Tuning a nanobody against a nitrite reductase subunit

The target is the nitrite reductase NAD(P)H small subunit from Anaeromyxobacter.

Target sequence: MRLTVCRLADLPAHQGYLVEVAGEAIALFRVGDEVHAVENGCPHRGGPLAFGDLRGGTVFCPLHAWGFDVRTGRCDEFPEASLRTFAVHVEGDEVQIEL

Starting nanobody, numbered sequentially along the chain: QLQLVETGGGLVKPGGSLRLSCVVSGFTVSKNPMAWVRQAPGKELEWVSTIFQIINETYYEDSVRGRFTISTDNAKNTLYLQMSSLKPEDTAVYYCARYVGPGTRGQPGYDPWGQGTQVTVSS

The predicted pose of the binder on its target:
């Protein structure tokens, strides 16, 4: 099932965008023409990844700056600390998450 | 000119309590993520707690969870850290700081910082 969660224009360039969909807190990130979605809670201490610093497809948790690839959810420094990812579809101006 | 002033530190016995205050001027605590960070003698800075008021969320380092509570008084533009069940390992200089997001390489960015207040837990 695809759910529209925001407009493409809502997504900031250097930070994520927090949405709540079906009881899930999901952080959206725009990298170039792509949009990626991961769970919002950092596996380290639960920090809100949507408010982390986004650089070059990597988001840094605002609590301890663990870095996660927003496309894959992987943490290079701690590979066992992966994030759930969600499929994203962009149709026109709409950003849709597949649940 | 941004200013953070911490008070409330002191000497306390193990098991005791202290309440730290951080009076903020130049920006509002309600619109900025605010943190407490500490540094024990000879150790690196250690994040303690952060409050993100915009999303009504608080976060704690594991060793202080259940013992420390971060809060604010928006009318007084003040950040607090209520500390209870204090242990000798909580001995440190405690700083309040504003998280600013775009930190340098792999580090959260804080600007500004307070001057710190000493907490000493000793029998």
């Amino acid at each position: 099932m695809r759910l529209t969660v925001c407009r493409l224009a809502d997504l900031p360039a250097h930070q994520g965008y927090l949405v709540e969909v079906a009881g899930e807190a999901i952080a959206l990130f725009r990298v170039g023409d792509e949009v990626h979605a991961v769970e919002n809670g950092c596996p380290h201490r639960g920090g809100p990844l949507a408010f982390g610093d986004l650089r070059g497809g990597t988001v840094f948790c605002p609590l301890h700056a663990w870095g996660f690839d927003v496309r894959t959810g992987r943490c290079d420094e701690f590979p066992e600390a992966s994030l759930r990812t969600f499929a994203v579809h962009v149709e026109g101006d709409e950003v849709q998450i597949e649940l | 000119q941004l200013q953070l002033v911490e008070t409330g530190g002191g000497l306390v016995k193990p098991g005791g309590s202290l309440r730290l205050s951080c009076v903020v001027s130049g920006f509002t605590v309600s619109k900025n993520p605010m943190a407490w960070v500490r540094q024990a003698p000879g150790k690196e800075l250690e994040w303690v707690s952060t409050i993100f008021q915009i999303i009504n969320e608080t976060y704690y380092e594991d060793s202080v969870r259940g013992r420390f509570t971060i809060s604010t008084d928006n009318a007084k533009n003040t950040l607090y850290l209520q500390m209870s069940s204090l242990k000798p390992e909580d001995t440190a200089v405690y700083y309040c700081a504003r998280y600013v997001g775009p930190g340098t390489r792999g580090q959260p960015g804080y600007d500004p910082w307070g001057q710190g207040t000493q907490v000493t837990v000793s029998s």

All structures and changes in binding described here come from computation, and none has been measured.

The first design takes the starting nanobody as its template and makes the swaps F52Y and P102E. Predicted affinity decreases. In the template, Phe52 of the CDR2 loop rests against the target's Pro48, Phe51 and Pro62, and Pro102 of CDR3 lies against target Asp53. The variant cannot be placed reliably, but a hydroxyl in a nonpolar patch or an acid beside an acid could each be costly.

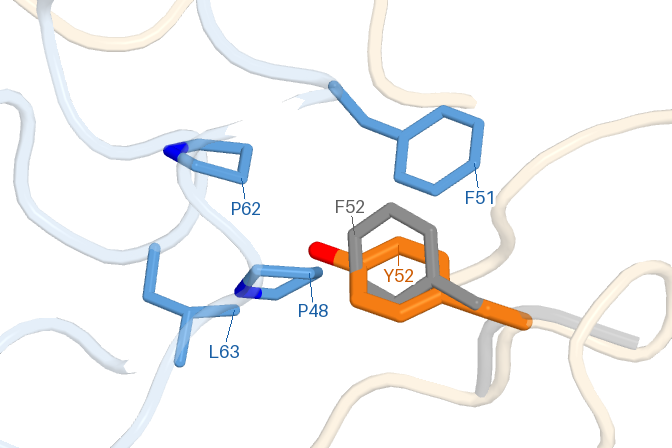
F52Y laid onto the template's pose near target Pro48, Phe51, Pro62 and Leu63, with the old side chain gray, the new one orange and target residues blue. The close-ups each come from a single predicted structure, whose polar contacts are dashed; the text follows the consensus of the predictions, so the two can differ.

Y59R with G106S gives a poorer predicted binder than the template. The ring of CDR2 Tyr59 originally covers target Gly46, Gly47, Pro48 and Leu63, while CDR3 Gly106 only grazes target His64 and Ala65. The new contacts are uncertain, though a flexible, charged arginine seems ill suited to that uncharged surface.

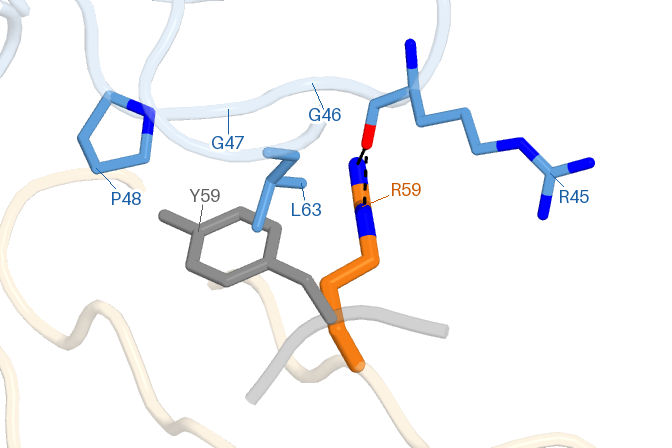
Y59R beside target Arg45, Gly46, Gly47, Pro48 and Leu63.

When Y59R is paired with P108L, the nanobody is less likely to bind, by the model. Besides the tyrosine, it gives up a CDR3 proline that sits against target His64 and Ala65. No dependable structure emerges. Suspicion falls on the swap shared with the previous design, although neither tests it alone.

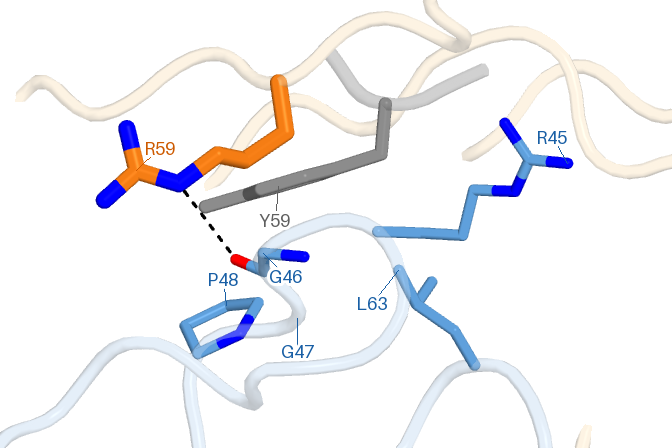
Y59R with the target stretch from Arg45 to Pro48, and Leu63.

Next come G101R and R105P, both in CDR3, and predicted affinity increases. Where Gly101 hardly reached target Asp53, Arg101 forms a salt bridge with it and a hydrogen bond to target His14, despite the like charge of target Arg55 nearby. Arg105 had no stable partner, whereas Pro105 leans on target Arg55 and Phe60. Either swap could contribute, and both enter the template.

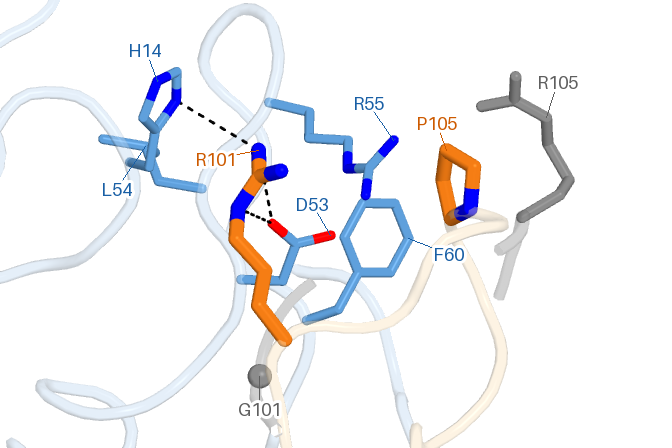
G101R and R105P near target His14, Asp53, Arg55 and Phe60.

Adding V100T and P108I in CDR3 yields a better predicted binder, which becomes the template. Residue 100 makes no lasting contact in either form. Pro108 was by now only brushing target Pro62, Leu63, His64 and Ala65, and the larger isoleucine settles against that stretch, while binder Pro105 loses target Phe60. Closer packing may help in this version of the loop, but an indirect effect of Thr100 is also possible.

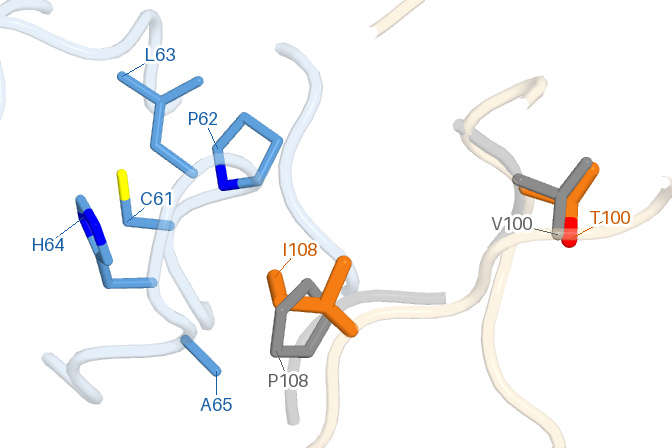
P108I and V100T with the target segment from Cys61 to Ala65.

With N56D in CDR2 and P102N in CDR3, predicted affinity is essentially unchanged, so the template stays. Residue 56 has no regular partner before or after. Pro102 lay against target Asp53 and made a backbone hydrogen bond to target Arg55, whereas Asn102 merely skims Asp53. Binder Arg101 trades its His14 contacts and Asp53 salt bridge for a hydrogen bond to target Gln15, and binder Tyr99 gains hydrogen bonds to the backbone of target Phe51 and Asp53. Gains and losses appear to cancel.

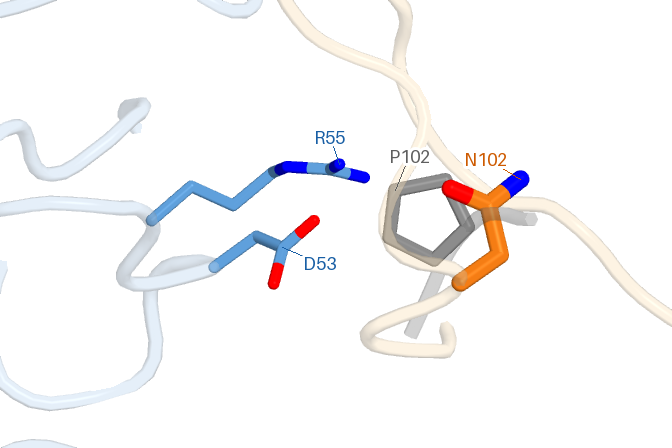
P102N beside target Asp53 and Arg55.

A design carrying I54T, G106R and Y110F is less likely to bind, by the model. Arg106 reaches well beyond the glycine's light contacts, lying on target Phe60 and forming salt bridges with target Asp76 and Glu77. However, the smaller, more polar Thr54 in CDR2 loosens the isoleucine's hold on target Phe51, and Phe110 in CDR3 loses the tyrosine's faint touch on target Leu63. Binder Thr50 also leaves Leu63, and binder Glu61 loses its salt bridge to target Arg45. The new charge pairs apparently cannot offset these losses.

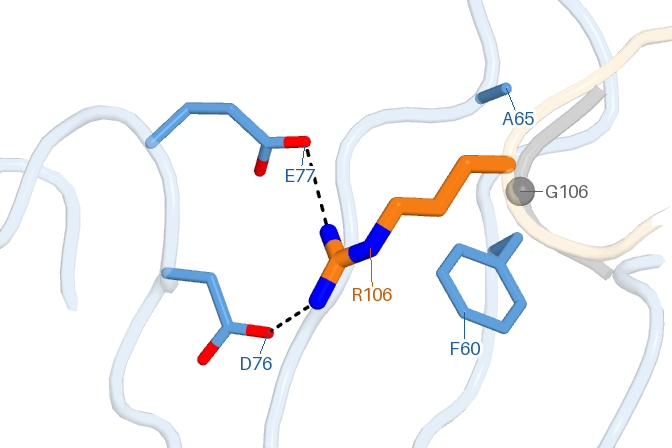
G106R among target Phe60, Ala65, Asp76 and Glu77.

R101D and G106Y together decrease predicted affinity. Asp101 gains a salt bridge with target Arg55, but gives up the arginine's hydrogen bond to target His14 and faces its former partner Asp53 with a like charge. Tyr106 adds contact with target Phe60 and a hydrogen bond to target Asp76, as binder Pro105 shifts from Arg55 to Phe60. The charge reversal is a plausible cause, as is losing a flexible glycine.

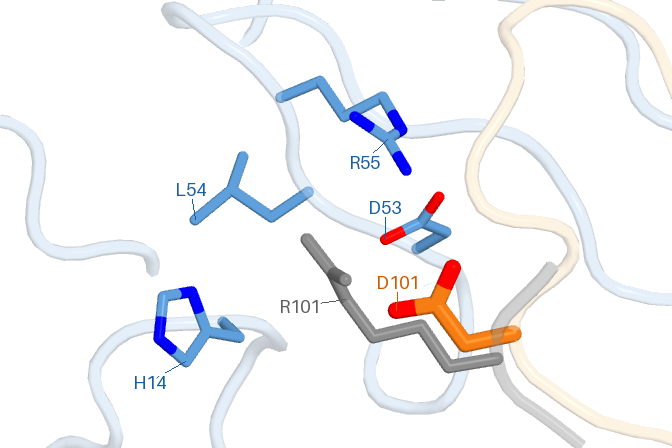
R101D near target His14, Asp53, Leu54 and Arg55.

Combining F52M with R101E produces a far poorer predicted binder, with no trustworthy placement on the target. Methionine removes the aromatic ring that met target Pro48, Phe51 and Pro62, and glutamate puts a negative charge where Arg101 paired with target Asp53. Two parts of the interface may suffer at once.

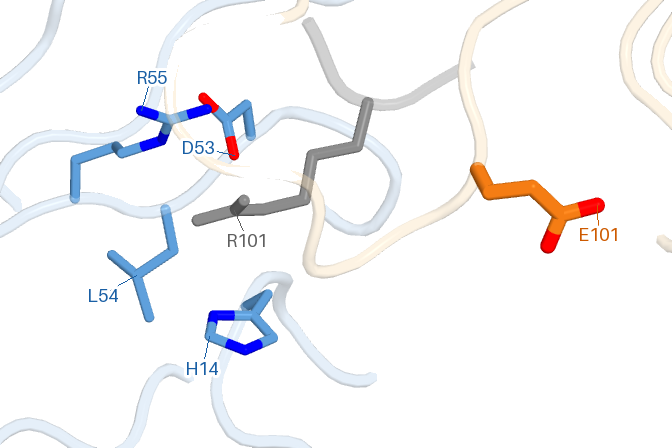
R101E laid onto the template's pose near target His14, Asp53 and Arg55.

The swaps P105G and Y110F follow, and predicted affinity decreases sharply. In the template, Pro105 rests on target Arg55 and Tyr110 just reaches target Leu63. The variant's contacts are unresolved. Exchanging rigid proline for glycine might slacken CDR3, but the missing tyrosine hydroxyl could matter too.

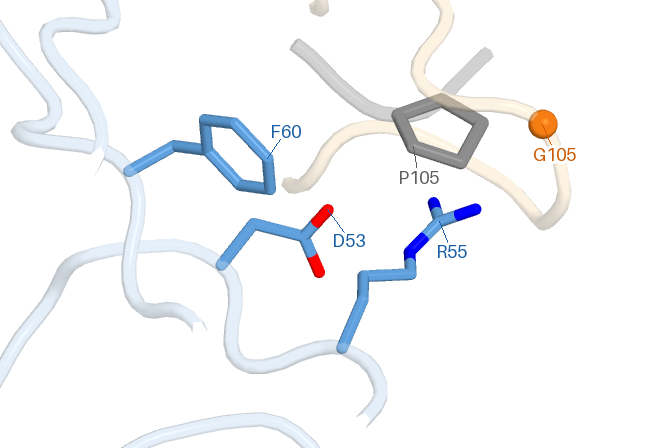
P105G laid onto the template's pose near target Asp53, Arg55 and Phe60.

N56D and P102N return alongside I108P, and this design is more likely to bind, by the model. Asp56 still has no steady partner, Asn102 only skims target Asp53 and Arg55, and the restored Pro108 keeps just target His64 from the isoleucine's broader footprint. Binder Arg101 again gives up His14 and the Asp53 salt bridge, now hydrogen bonding to target Gln15 and the backbone of target Phe51. Since the other two swaps were neutral together, proline makes the difference in this setting, perhaps by shaping the loop. All three join the template.

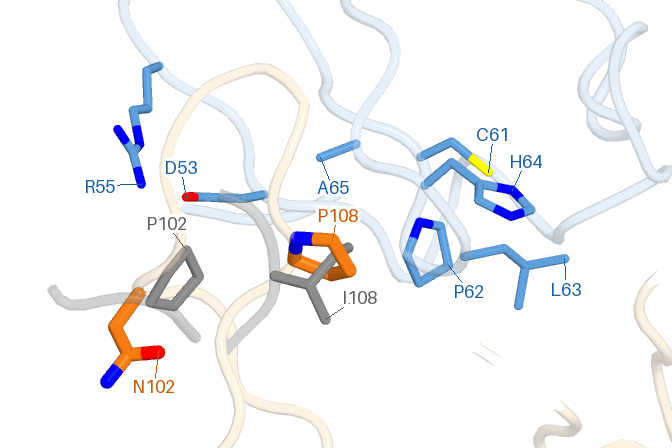
I108P and P102N with target Asp53, Arg55 and Cys61 through Ala65.

Y59F, G103A and P108Q make a much poorer predicted binder. Phe59 covers the same surface as the tyrosine, and Ala103 in CDR3 keeps the glycine's backbone hydrogen bond to target Arg55. Gln108 even adds a hydrogen bond to the backbone of target Leu63. A backbone hydrogen bond between binder Gly106 and target Ala65 disappears, but other contacts are gained, and the contacts alone do not explain so large a drop.

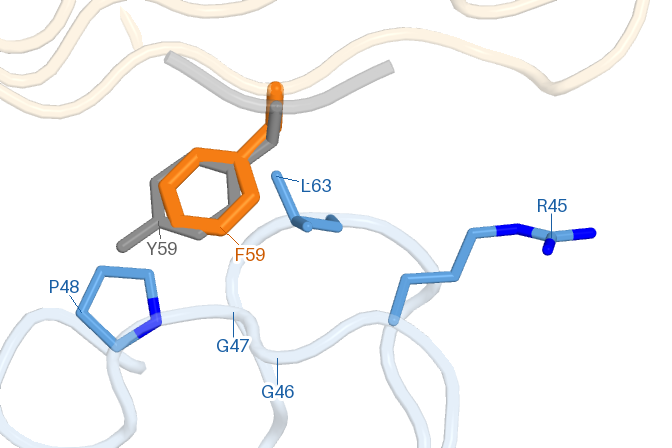
Y59F beside target Arg45, Gly46, Gly47, Pro48 and Leu63.

Bringing together F52Y, N102Y and Y110F leaves the nanobody far less likely to bind, by the model. In the template, Asn102 and Tyr110 touch the target only lightly, while Phe52 sits against target Pro48, Phe51 and Pro62. The new arrangement cannot be determined. A hydroxyl may again be unwelcome in that nonpolar patch, though either CDR3 swap could share the blame.

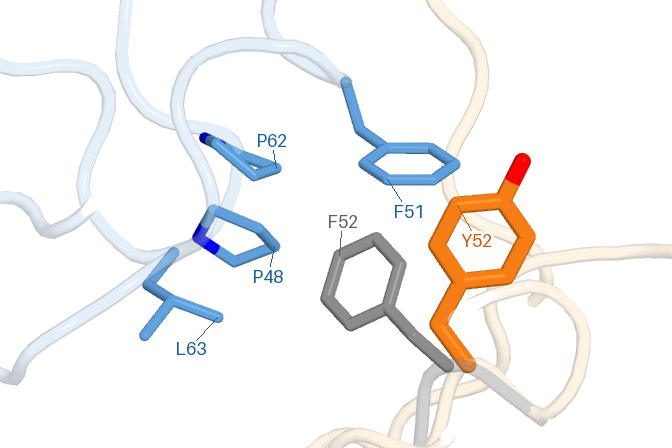
F52Y laid onto the template's pose near target Pro48, Phe51, Pro62 and Leu63.

With V29L in CDR1 and Q107H in CDR3, predicted affinity increases, and the template takes up both. Residue 29 has no consistent contact as valine or leucine, and His107 brushes target His64 and Ala65 just as the glutamine did. The contacts offer no explanation for this gain.

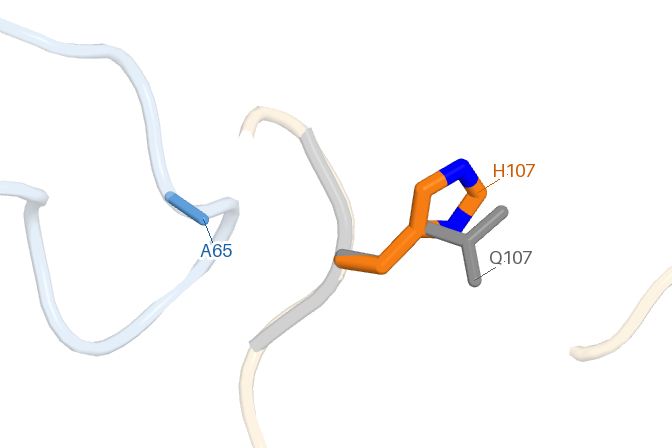
Q107H beside target Ala65.

T50S and P108S give a far poorer predicted binder. Lacking threonine's methyl group, Ser50 in CDR2 scarcely reaches target Leu63, and Ser108 loses the proline's contact with target His64 and Ala65. The backbone hydrogen bond from binder Gly106 to Ala65 also goes, although binder Arg101 gains contact with target Phe51. Small polar side chains seem to leave this stretch poorly covered.

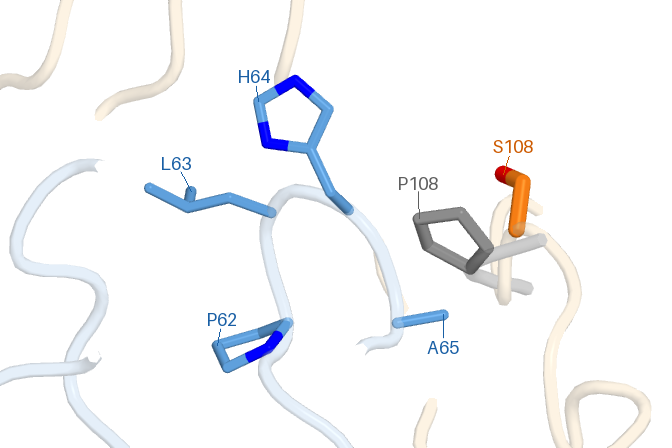
P108S near target Pro62, Leu63, His64 and Ala65.

When F52Y and Y110F are made with Asn102 left in place, predicted affinity decreases steeply. No reliable complex shows what becomes of Phe52's nonpolar contacts or Tyr110's light touch on target Leu63. Adding one hydroxyl and removing another is enough for a large loss, but their effects cannot be separated.

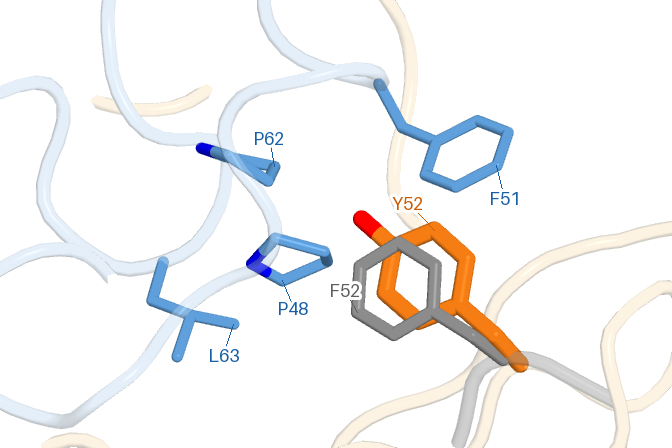
F52Y among target Pro48, Phe51, Pro62 and Leu63.

The design with F52M and G103I is much less likely to bind, by the model, and its position on the target is uncertain. It loses the ring at 52 and puts a branched side chain where Gly103 made a backbone hydrogen bond to target Arg55. That bulk might crowd the loop or restrict its backbone.

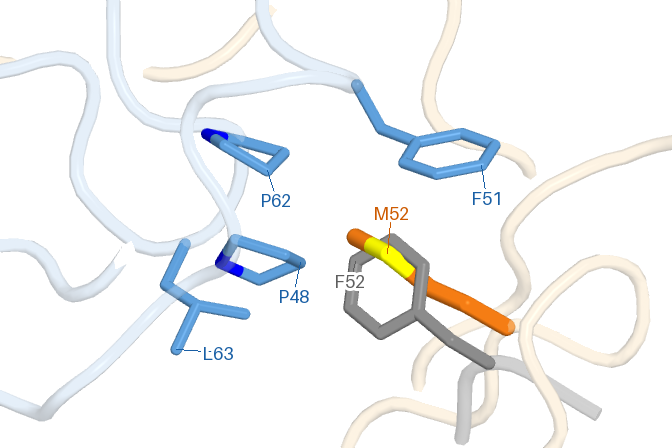
F52M near target Pro48, Phe51, Pro62 and Leu63.

F52H with G103L is a far poorer predicted binder, also without a dependable structure. Histidine keeps a ring, but a smaller, more polar one for target Pro48, Phe51 and Pro62. Alanine, isoleucine and leucine at 103 all accompany large losses, suggesting that the loop needs glycine beside target Arg55, though none is tested alone.

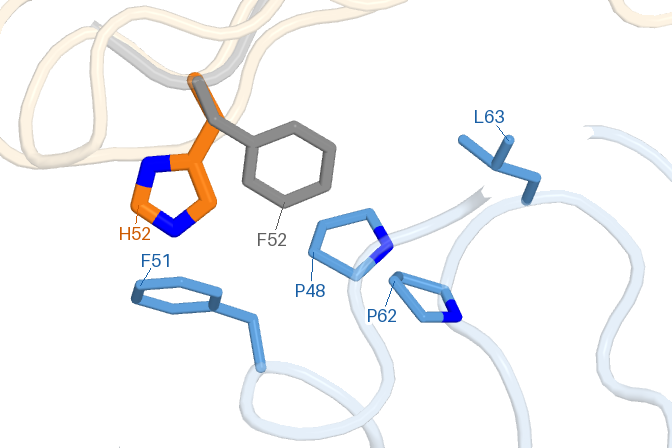
F52H laid onto the template's pose near target Pro48, Phe51, Pro62 and Leu63.

The best design is the last template, a far better predicted binder than the start. It carries V29L, N56D, V100T, G101R, P102N, R105P and Q107H, with position 108 back at proline.

Final sequence: QLQLVETGGGLVKPGGSLRLSCVVSGFTLSKNPMAWVRQAPGKELEWVSTIFQIIDETYYEDSVRGRFTISTDNAKNTLYLQMSSLKPEDTAVYYCARYTRNGTPGHPGYDPWGQGTQVTVSS

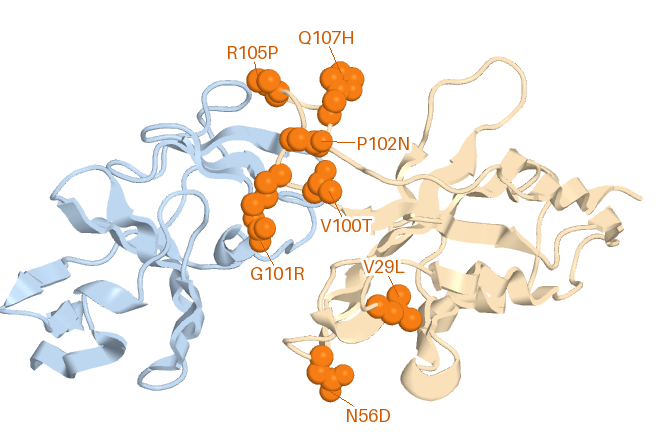
The final complex, with the target pale blue, the binder pale orange and side chains that differ from the start as orange spheres.

The predictions favor a binder that covers the target's nonpolar patch of Pro48, Phe51, Pro62 and Leu63. On the nanobody, that means phenylalanine at 52 and tyrosine at 59, supported by Trp47, Thr50, Ile54, Ile55 and Tyr99. At the edge, the binder's Glu61 and Asp62 pair with target Arg45, though neither is varied here.

In CDR3, they favor arginine at 101 for hydrogen bonds to target Gln15 and the backbone of target Phe51 and Gly52, proline at 105 against target Phe60, and proline at 108 against target His64 and Ala65. Glycines at 103 and 106 supply backbone hydrogen bonds to target Arg55 and Ala65.

Because the swaps come in groups, the cautions are inferences. The predictions argue against replacing Phe52 or either glycine, and against arginine at 59, acids at 101, smaller polar residues at 50 or 54, and removing the hydroxyl of Tyr110. Extra salt bridges or hydrogen bonds do not guarantee higher predicted affinity, and keeping the nonpolar fit and the shape of CDR3 appears to matter more.